# Mutating a nanobody against a DUF982 protein

The target is a DUF982 domain-containing protein, possibly just one domain of it. Its site combines helical surfaces bearing hydrophobic and acidic side chains with an acidic loop.

Target sequence: MNTPWTKPVVISIGDPPVETAIETTQGAAWAMIEDWPVEDGTALDRALTVCAAVDAGKSKPEDARKAFVEAAKEAHILVRA

Starting nanobody (VHH): EVQLVESGGGVVQPGGSLRLSCAASGFISNRHVSYWYRQAAGIERELIARININGRAYYVDSVKGRFTISRDNSENTMYLQMNSLRAEDTGLYYCAKVTLGPPGRILEIWGQGTLVTVSS

The predicted pose of the binder on its target:
């Protein structure tokens, strides 16, 4: 289920970096798997685990949003939450 | 249902080496992040290494310089080379993947674990 979050999370990703609004658990997982620029920490792993838990119906979409914000902070790409 | 199967665990002396393997029982999309975790008795399972879609690796400080994660994309197999093993490396070692499996899905897949014992 790909329910939009109550508020998007804007991150700077890509080469060259572009501000990108992430609105869903699936969008967050895609960014973290396909396009994540800095992978020096464990907040990334937690966020991916939570995204998978949301997909399985074991966590709320907003839980993935919160974890994704922490991963974006860890990677120093958070623009606005 | 796809499963991950670890192998290569065993008993070694301190300073020894082991190579762990993690094979998938079926097809997994190449769009994934892969992990090695370990769990010692009485301790929460801990991340020790990660390899991303581009082959870039991350290691926690306690294994950096001693462990190397790698993969063979043609065989859908992941490895953990463990050198300079210490008693504190003893534990159950799991592989895991988070994959963008079928379209619209995000799947977390775990292996059953392989035991590594480092004892003098």
């Amino acid at each position: 289920m790909n329910t939009p979050w109550t508020k998007p999370v804007v991150i700077s990703i890509g080469d060259p970096p572009v501000e990108t609004a992430i609105e869903t658990t699936q969008g967050a997982a895609w960014a973290m798997i396909e396009d994540w620029p800095v992978e020096d920490g464990t907040a990334l792993d937690r966020a991916l685990t939570v995204c998978a838990a949301v997909d399985a119906g074991k966590s709320k979409p907003e839980d993935a949003r919160k974890a994704f914000v922490e991963a974006a902070k860890e990677a120093h790409i958070l623009v606005r939450a | 249902e796809v499963q991950l199967v670890e192998s290569g665990g065993g008993v070694v002396q301190p300073g020894g080496s082991l190579r762990l393997s993690c094979a998938a029982s079926g097809f997994i999309s190449n769009r994934h992040v892969s992990y090695w975790y370990r769990q010692a008795a009485g301790i929460e399972r801990e991340l020790i290494a990660r390899i991303n879609i581009n082959g870039r690796a991350y290691y926690v400080d306690s294994v950096k310089g001693r462990f190397t994660i790698s993969r063979d994309n043609s065989e859908n197999t992941m490895y953990l080379q463990m050198n300079s093993l210490r008693a504190e490396d003893t534990g159950l070692y799991y592989c895991a993947k988070v994959t963008l499996g079928p379209p619209g899905r995000i799947l977390e897949i775990w292996g059953q674990g392989t035991l590594v014992t480092v004892s003098s």

Numbering is sequential along each chain and follows no antibody scheme. The site includes the target's helical stretches T25 to E34 and L44 to D55, and the loop from W36 to T42. All structures and binding effects here come from computation, not measurement. At each step a script mutates the incumbent, the best design so far.

## CDR3 and the acidic loop

Step 1. P103→S leaves the nanobody a far weaker predicted binder. This CDR3 proline has no stable contact with the target, and the variant cannot be placed reliably, so the contacts do not explain the drop. The starting design stays.

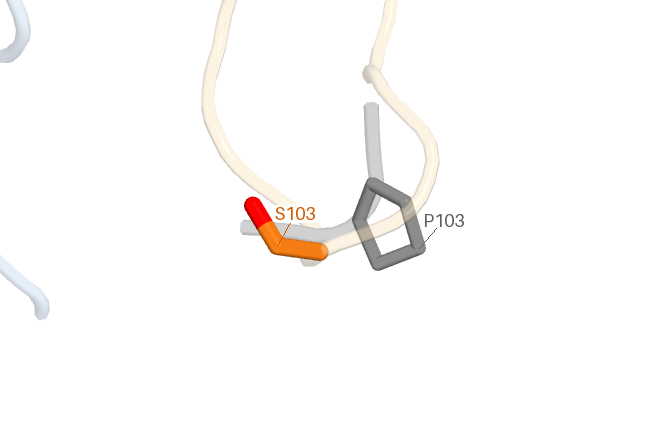
P103→S, with the old side chain gray and the new one orange; target residues, blue in close-ups, are too distant to appear. The close-ups each come from a single predicted structure, whose polar contacts are dashed; only those that persist from model to model count as bonds in the text.

Step 2. The computed effect of N52→D is improved target engagement. In CDR2, the asparagine hydrogen-bonds to target E39, whereas the aspartate makes no lasting contact, and binder R56 now rests against target V38. Trading a hydrogen bond for an acid near an acidic loop is not an obvious gain, though it may help position R56. This variant becomes the incumbent.

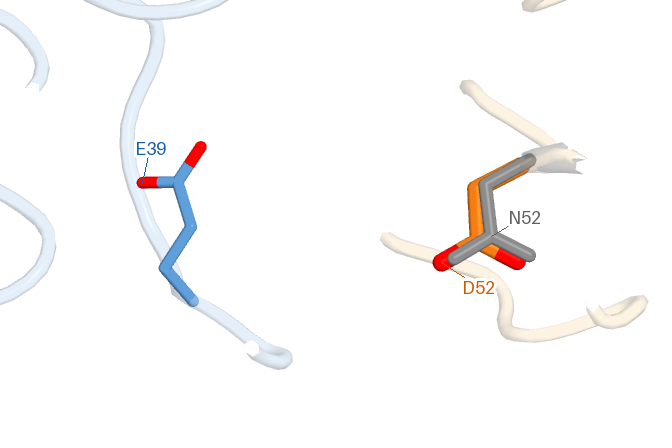
N52→D beside target E39.

Step 3. The predicted affinity of R105→P comes out far behind the incumbent's. The CDR3 arginine forms a salt bridge with target D55, while the variant has no dependable pose. Proline removes the charge and also restricts the backbone, which may disturb the neighboring binder I106. The mutation is dropped.

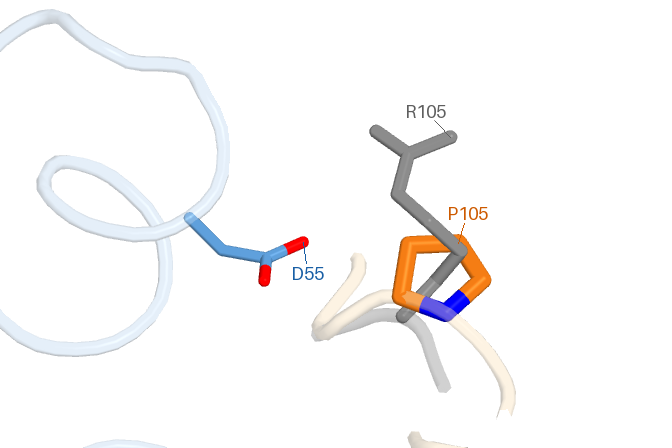
R105→P beside target D55.

## The hydrophobic center and surrounding loops

Step 4. V33→R/V98→I/G104→W makes a much weaker binder in the model and is discarded. Binder V33, in CDR1, lies against target I33 and L48. The arginine gives up I33 but reaches the target's L44, M32 backbone and E39, the last through a salt bridge. In CDR3, I98 keeps target L48 and W104 leans on target Q26. Meanwhile binder L47, R50 and L100 lose packing on target D45, L44 and A29, respectively. The added bulk may unsettle the interface, but no single mutation can be blamed.

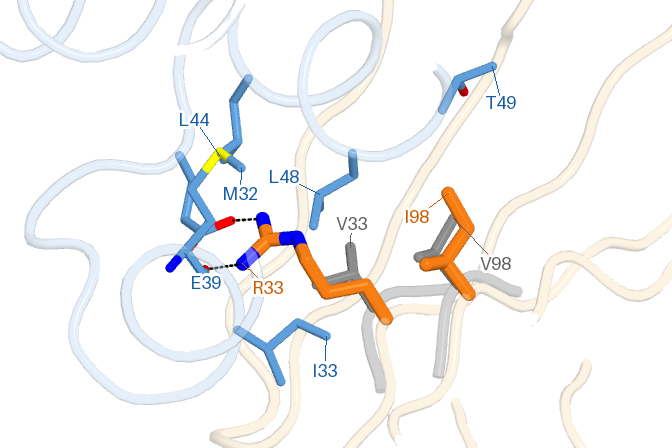
V33→R/V98→I with target M32, I33, E39, L44 and L48.

Step 5. P102→S reduces predicted engagement. Neither residue holds a target contact at this CDR3 position, but binder Y35 loses the hydrogen bond it makes to target D45 in the incumbent. An indirect effect through loop shape is possible. The incumbent stays.

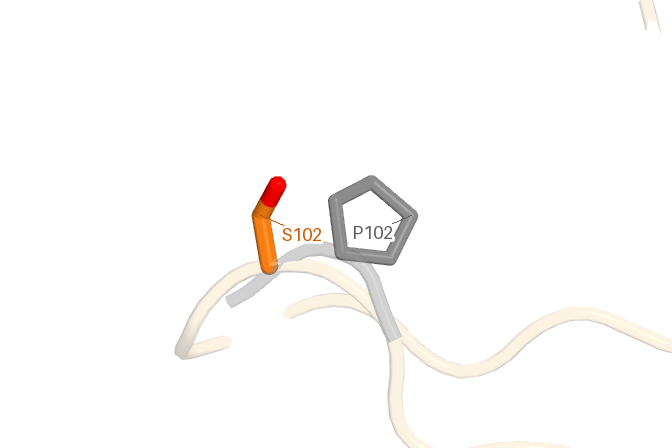
P102→S, with no target residue near enough to draw.

Step 6. In modelled affinity, N54→R/V98→I/R105→S falls behind. Binder R54 gives CDR2 a new salt bridge to target D35, and binder I98 extends from target L48 to T49. Binder S105, however, cannot keep the bridge to target D55, and binder L47, R50 and Y58 each lose some packing. The gains apparently do not cover the losses, and the set is dropped.

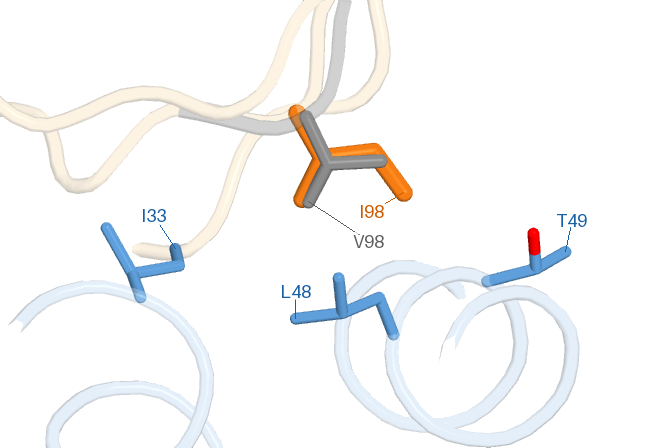
V98→I with target I33, L48 and T49.

Step 7. H32→N/V98→I/P102→S yields a stronger predicted binder, and all three mutations carry forward. CDR1 position 32 only grazes target I33 before and after, and binder S102 has no steady partner. Binder I98, one carbon larger than valine, covers target T49 as well as L48, while binder E108 stops packing against T49. Better hydrophobic filling is plausible, but V98→I is not isolated here and also appears in the losing sets of steps 4 and 6.

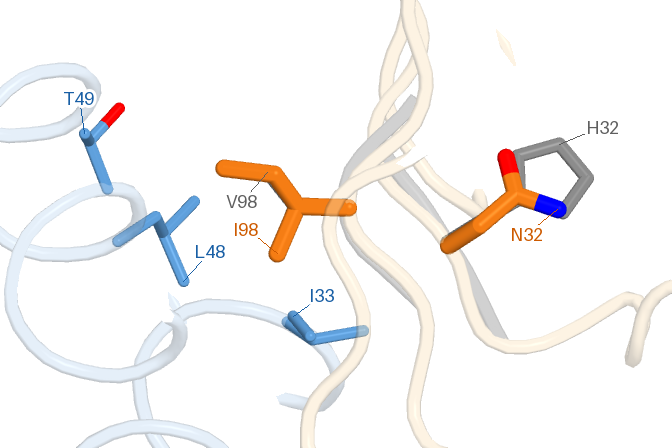
V98→I/H32→N with target I33, L48 and T49.

## CDR1 and CDR2 across the helices and loop

Step 8. With R31→Y/V33→Y/L107→K, computed engagement declines. Binder position 31, in CDR1, exchanges a salt bridge to target E34 for packing on target W30. Binder Y33 retains target I33 and L48, adds M32 and L44, and hydrogen-bonds to the M32 backbone. CDR3 position 107 stays peripheral. The extra aromatic contact may not repay the lost charge pair, and the incumbent stands.

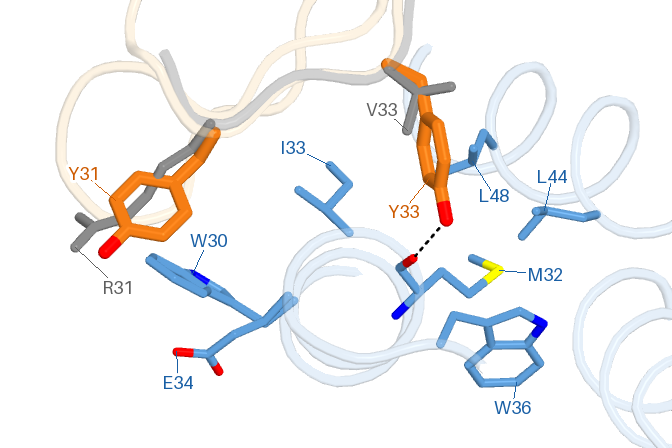
V33→Y/R31→Y with target W30, M32, I33, E34, L44 and L48.

Step 9. The expected affinity of R31→Y/Y58→V/L107→I trails by a wide margin. Binder Y31 again forfeits the bridge to target E34, and binder I107 only brushes target A52. In CDR2, the Y58 ring lies along target D40, G41 and T42, whereas valine reaches E39 and D40. Binder L47 and R50 also lose packing. A broad ring probably suits this loop better, though its share of the effect is unresolved. Nothing is kept.

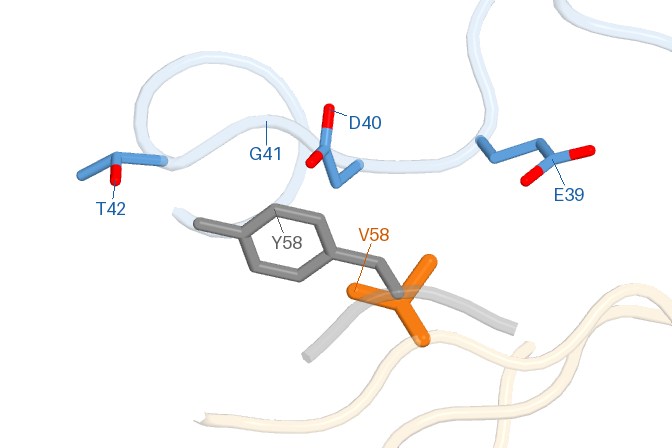
Y58→V with target E39, D40, G41 and T42.

Step 10. R31→Y/Y35→H/I98→Y leaves a far weaker predicted binder and is set aside. The replaced residues supply the salt bridge to target E34, a hydrogen bond to target D45, and packing on target L48 and T49, respectively. Disturbing them together may be too much, but without a trustworthy pose the new contacts are unknown.

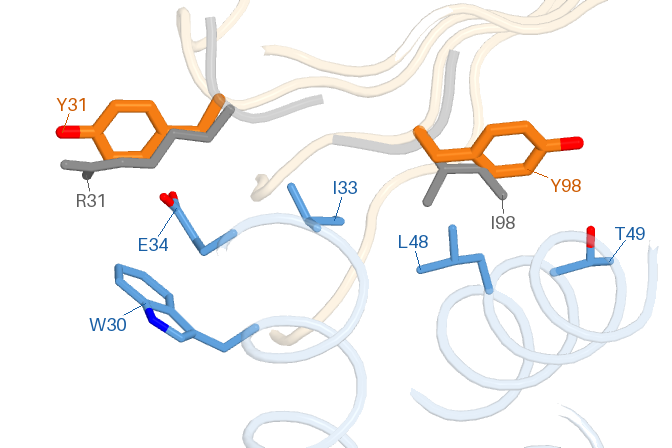
R31→Y/I98→Y laid onto the earlier design's pose, with target W30, I33, E34, L48 and T49.

Step 11. G55→D lowers modelled engagement. This CDR2 position has no regular target contact in either form, yet binder V33 and L47 lose packing on target I33 and D45, and binder R50 loses its hydrogen bond to the target G41 backbone. The turn may need glycine's flexibility, or another acid may be unwelcome near this acidic surface. Glycine stays.

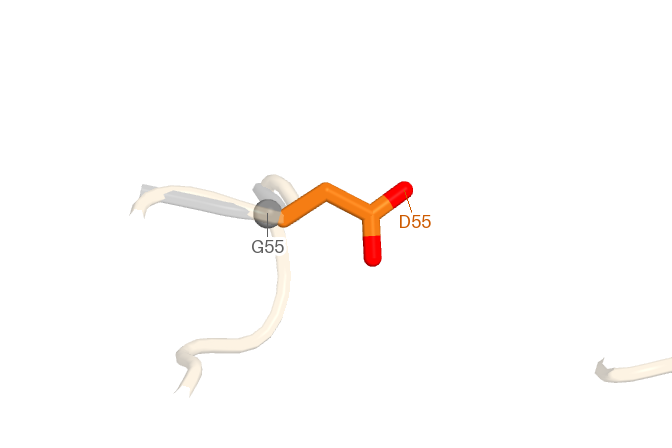
Binder G55→D, with no target residue within drawing range.

Step 12. For I53→L/Y58→V/I98→T, predicted affinity comes out far behind, and the incumbent holds. Binder I53, in CDR2, only skims target I33 and E34, but binder Y58 covers the acidic loop and binder I98 sits on target L48 and T49. The variant has no reliable placement. Losing the ring and making a hydrophobic contact more polar are both plausible costs.

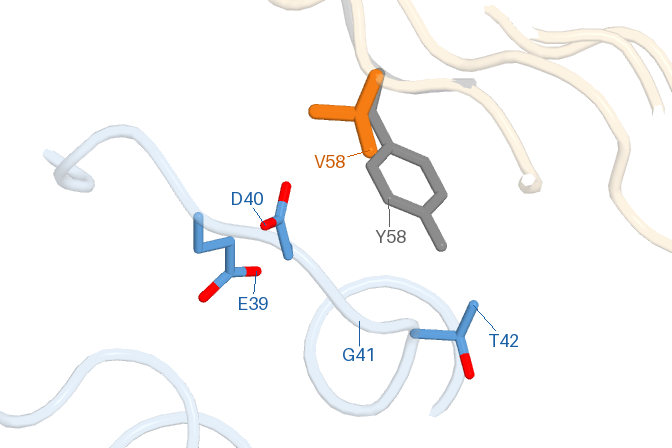
Y58→V laid onto the earlier design's pose, with target E39 through T42.

## The rim of the interface

Step 13. N30→D/G101→E/P103→S makes the nanobody a stronger predicted binder and becomes the incumbent. None of these positions, 30 in CDR1 and the others in CDR3, contacts the target steadily before or after. Binder R50 gains packing on target E39, while binder Y58 loses target G41 and binder L100 loses target A29 and I33. These shifts do not explain the gain. P103→S is very costly alone in step 1, so its effect seems to depend on the surrounding sequence.

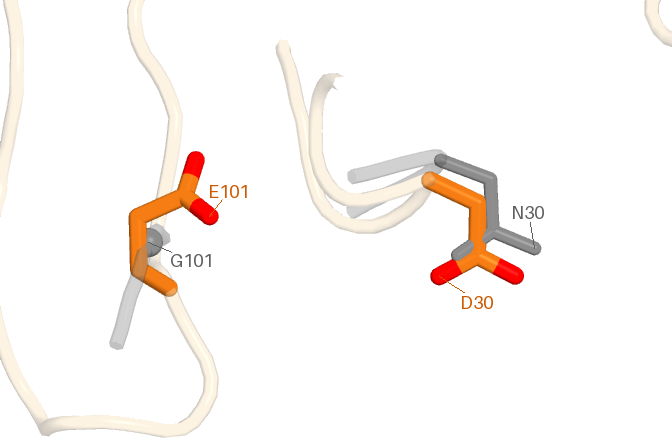
N30→D/G101→E, with no target residue close enough to show.

Step 14. After A57→S, computed engagement is comparable to the incumbent's. The CDR2 alanine has no steady contact, the serine just grazes target E39, and binder Y58 regains target G41. A small hydroxyl at this edge seems to matter little, and alanine is retained.

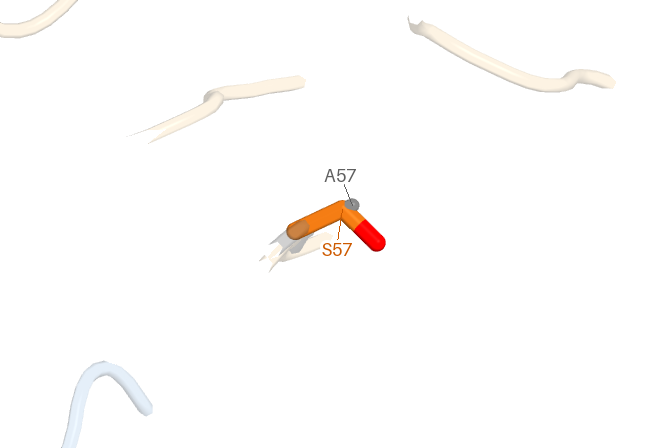
A57→S, with no target residue near enough to draw.

Step 15. The predicted affinity of N54→R/T99→V/R105→S comes out about even, so the incumbent stays. Binder R54 gains a salt bridge to target D35 and a hydrogen bond to the target E34 backbone. Binder S105 loses the bridge to target D55, CDR3 position 99 loses a faint touch on target I33, and binder I98 slips off target T49. One charge pair may offset the other, although step 6 shows that the exchange does not break even in every setting.

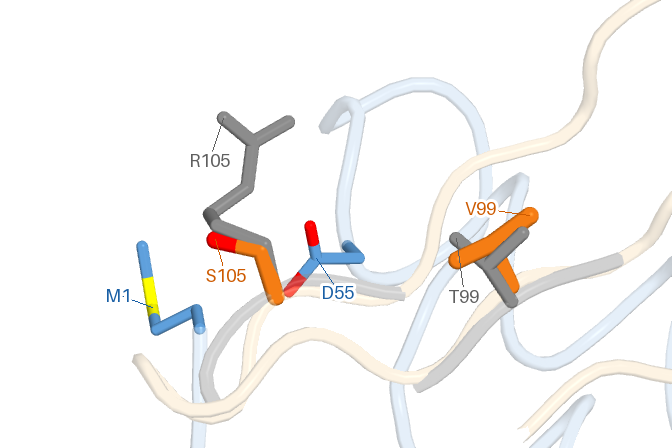
R105→S/T99→V with target M1 and D55.

## The helical face and adjoining loop

Step 16. I106→R leaves a far weaker binder by prediction and is rejected. This CDR3 isoleucine nestles between the helices among target T25, Q26, A29, C51, A52 and D55, with its backbone hydrogen-bonded to D55. The variant finds no convincing pose. A long, charged side chain probably cannot fit a pocket lined largely by small, uncharged residues.

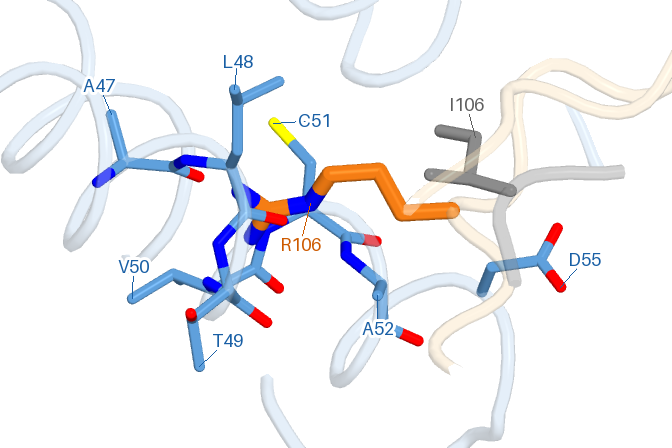
I106→R laid onto the earlier design's pose, with target A47 through A52 and D55.

Step 17. Y35→N sharply reduces modelled engagement. The CDR1 tyrosine packs against target D45 and hydrogen-bonds to it, while the shorter asparagine hardly reaches it. Binder Y37 picks up a hydrogen bond to D45, but binder R50 loses its salt bridge there and its packing on target E39, and binder Y58 leaves target T42. The tyrosine, which stays, appears to support a wider polar network.

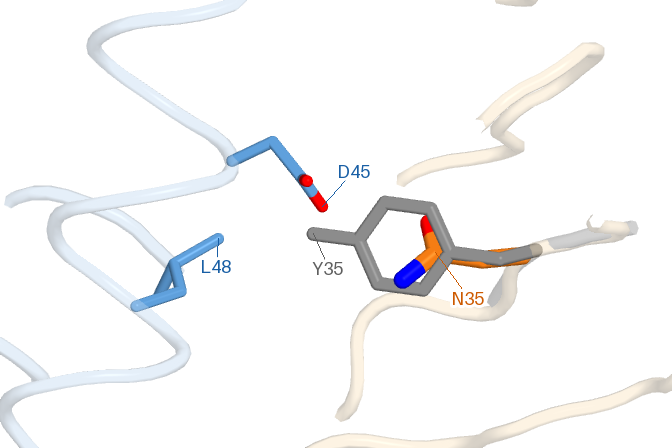
Y35→N with target D45 and L48.

Step 18. In computed affinity, Y35→Q/D52→N/I53→M comes out roughly level and is not adopted. Binder Q35 keeps the hydrogen bond to target D45, suggesting that reach matters more here than an aromatic ring. Binder N52 removes a like charge near target E39, and binder M53 settles against target I33 and E34. Binder R50 and I98 lose packing on target E39 and T49, so gains and losses may cancel.

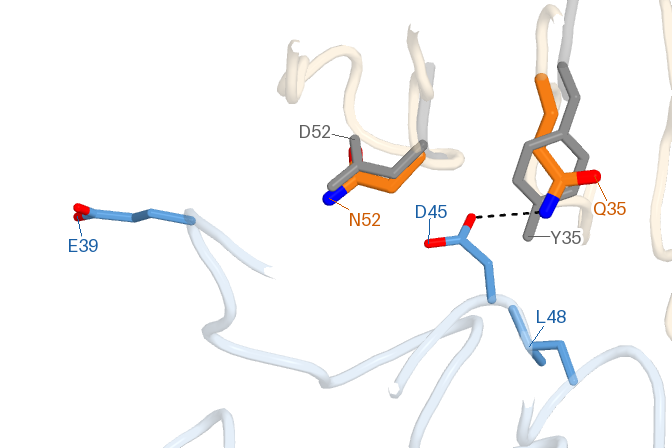
Y35→Q/D52→N with target E39, D45 and L48.

Step 19. R56→V/I98→V/L100→M gives a weaker predicted binder, and the incumbent remains. In CDR2, R56 hydrogen-bonds to the backbone of target W36 and P37 and pairs with E39, whereas valine merely rests on target V38. Binder V98 gives up target T49, while M100 in CDR3 spreads from target W30 onto Q26 and A29. Binder E108 gains some packing, and R50, Y58 and R105 lose some. The arginine's lost polar contacts are a plausible cost, though not an isolated one.

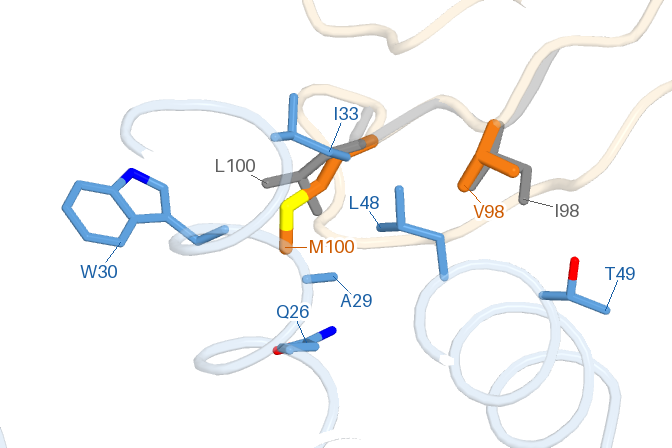
L100→M/I98→V with target Q26, A29, W30, L48 and T49.

## The whole interface

The best design is the incumbent from step 13, carrying N30→D/H32→N/N52→D/V98→I/G101→E/P102→S/P103→S. It is predicted to bind far better than the start, and its interface is modelled with confidence.

Final sequence: EVQLVESGGGVVQPGGSLRLSCAASGFISDRNVSYWYRQAAGIERELIARIDINGRAYYVDSVKGRFTISRDNSENTMYLQMNSLRAEDTGLYYCAKITLESSGRILEIWGQGTLVTVSS

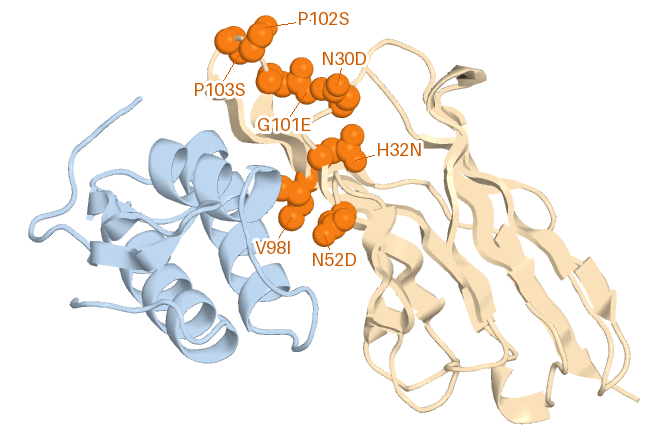
The final complex, with the target pale blue, the binder pale orange and side chains that differ from the start as orange spheres.

The predictions favor aliphatic side chains against the helices: binder I106 in the pocket between them, V33 on target L48, I98 on target L48 and T49, and L100 on target W30. Around these, they favor arginines facing the target's acids, with binder R31, R50, R56 and R105 paired to target E34, D45, E39 and D55, respectively. Binder position 35 appears to need a hydrogen-bond donor long enough to reach target D45, and position 58 a broad ring over the acidic loop. Single mutations support the choices at 35, 105 and 106, while the rest are inferred from combined mutations or modelled contacts.

The predictions disfavor arginine at binder position 106, proline at 105, a short side chain at 35 and aspartate at 55. Sets that enlarge binder V33, replace R31 or shrink Y58 also fare poorly, even when they add contacts. Loop positions without a steady target contact can shift predicted binding either way, so they are best judged together with their neighbors.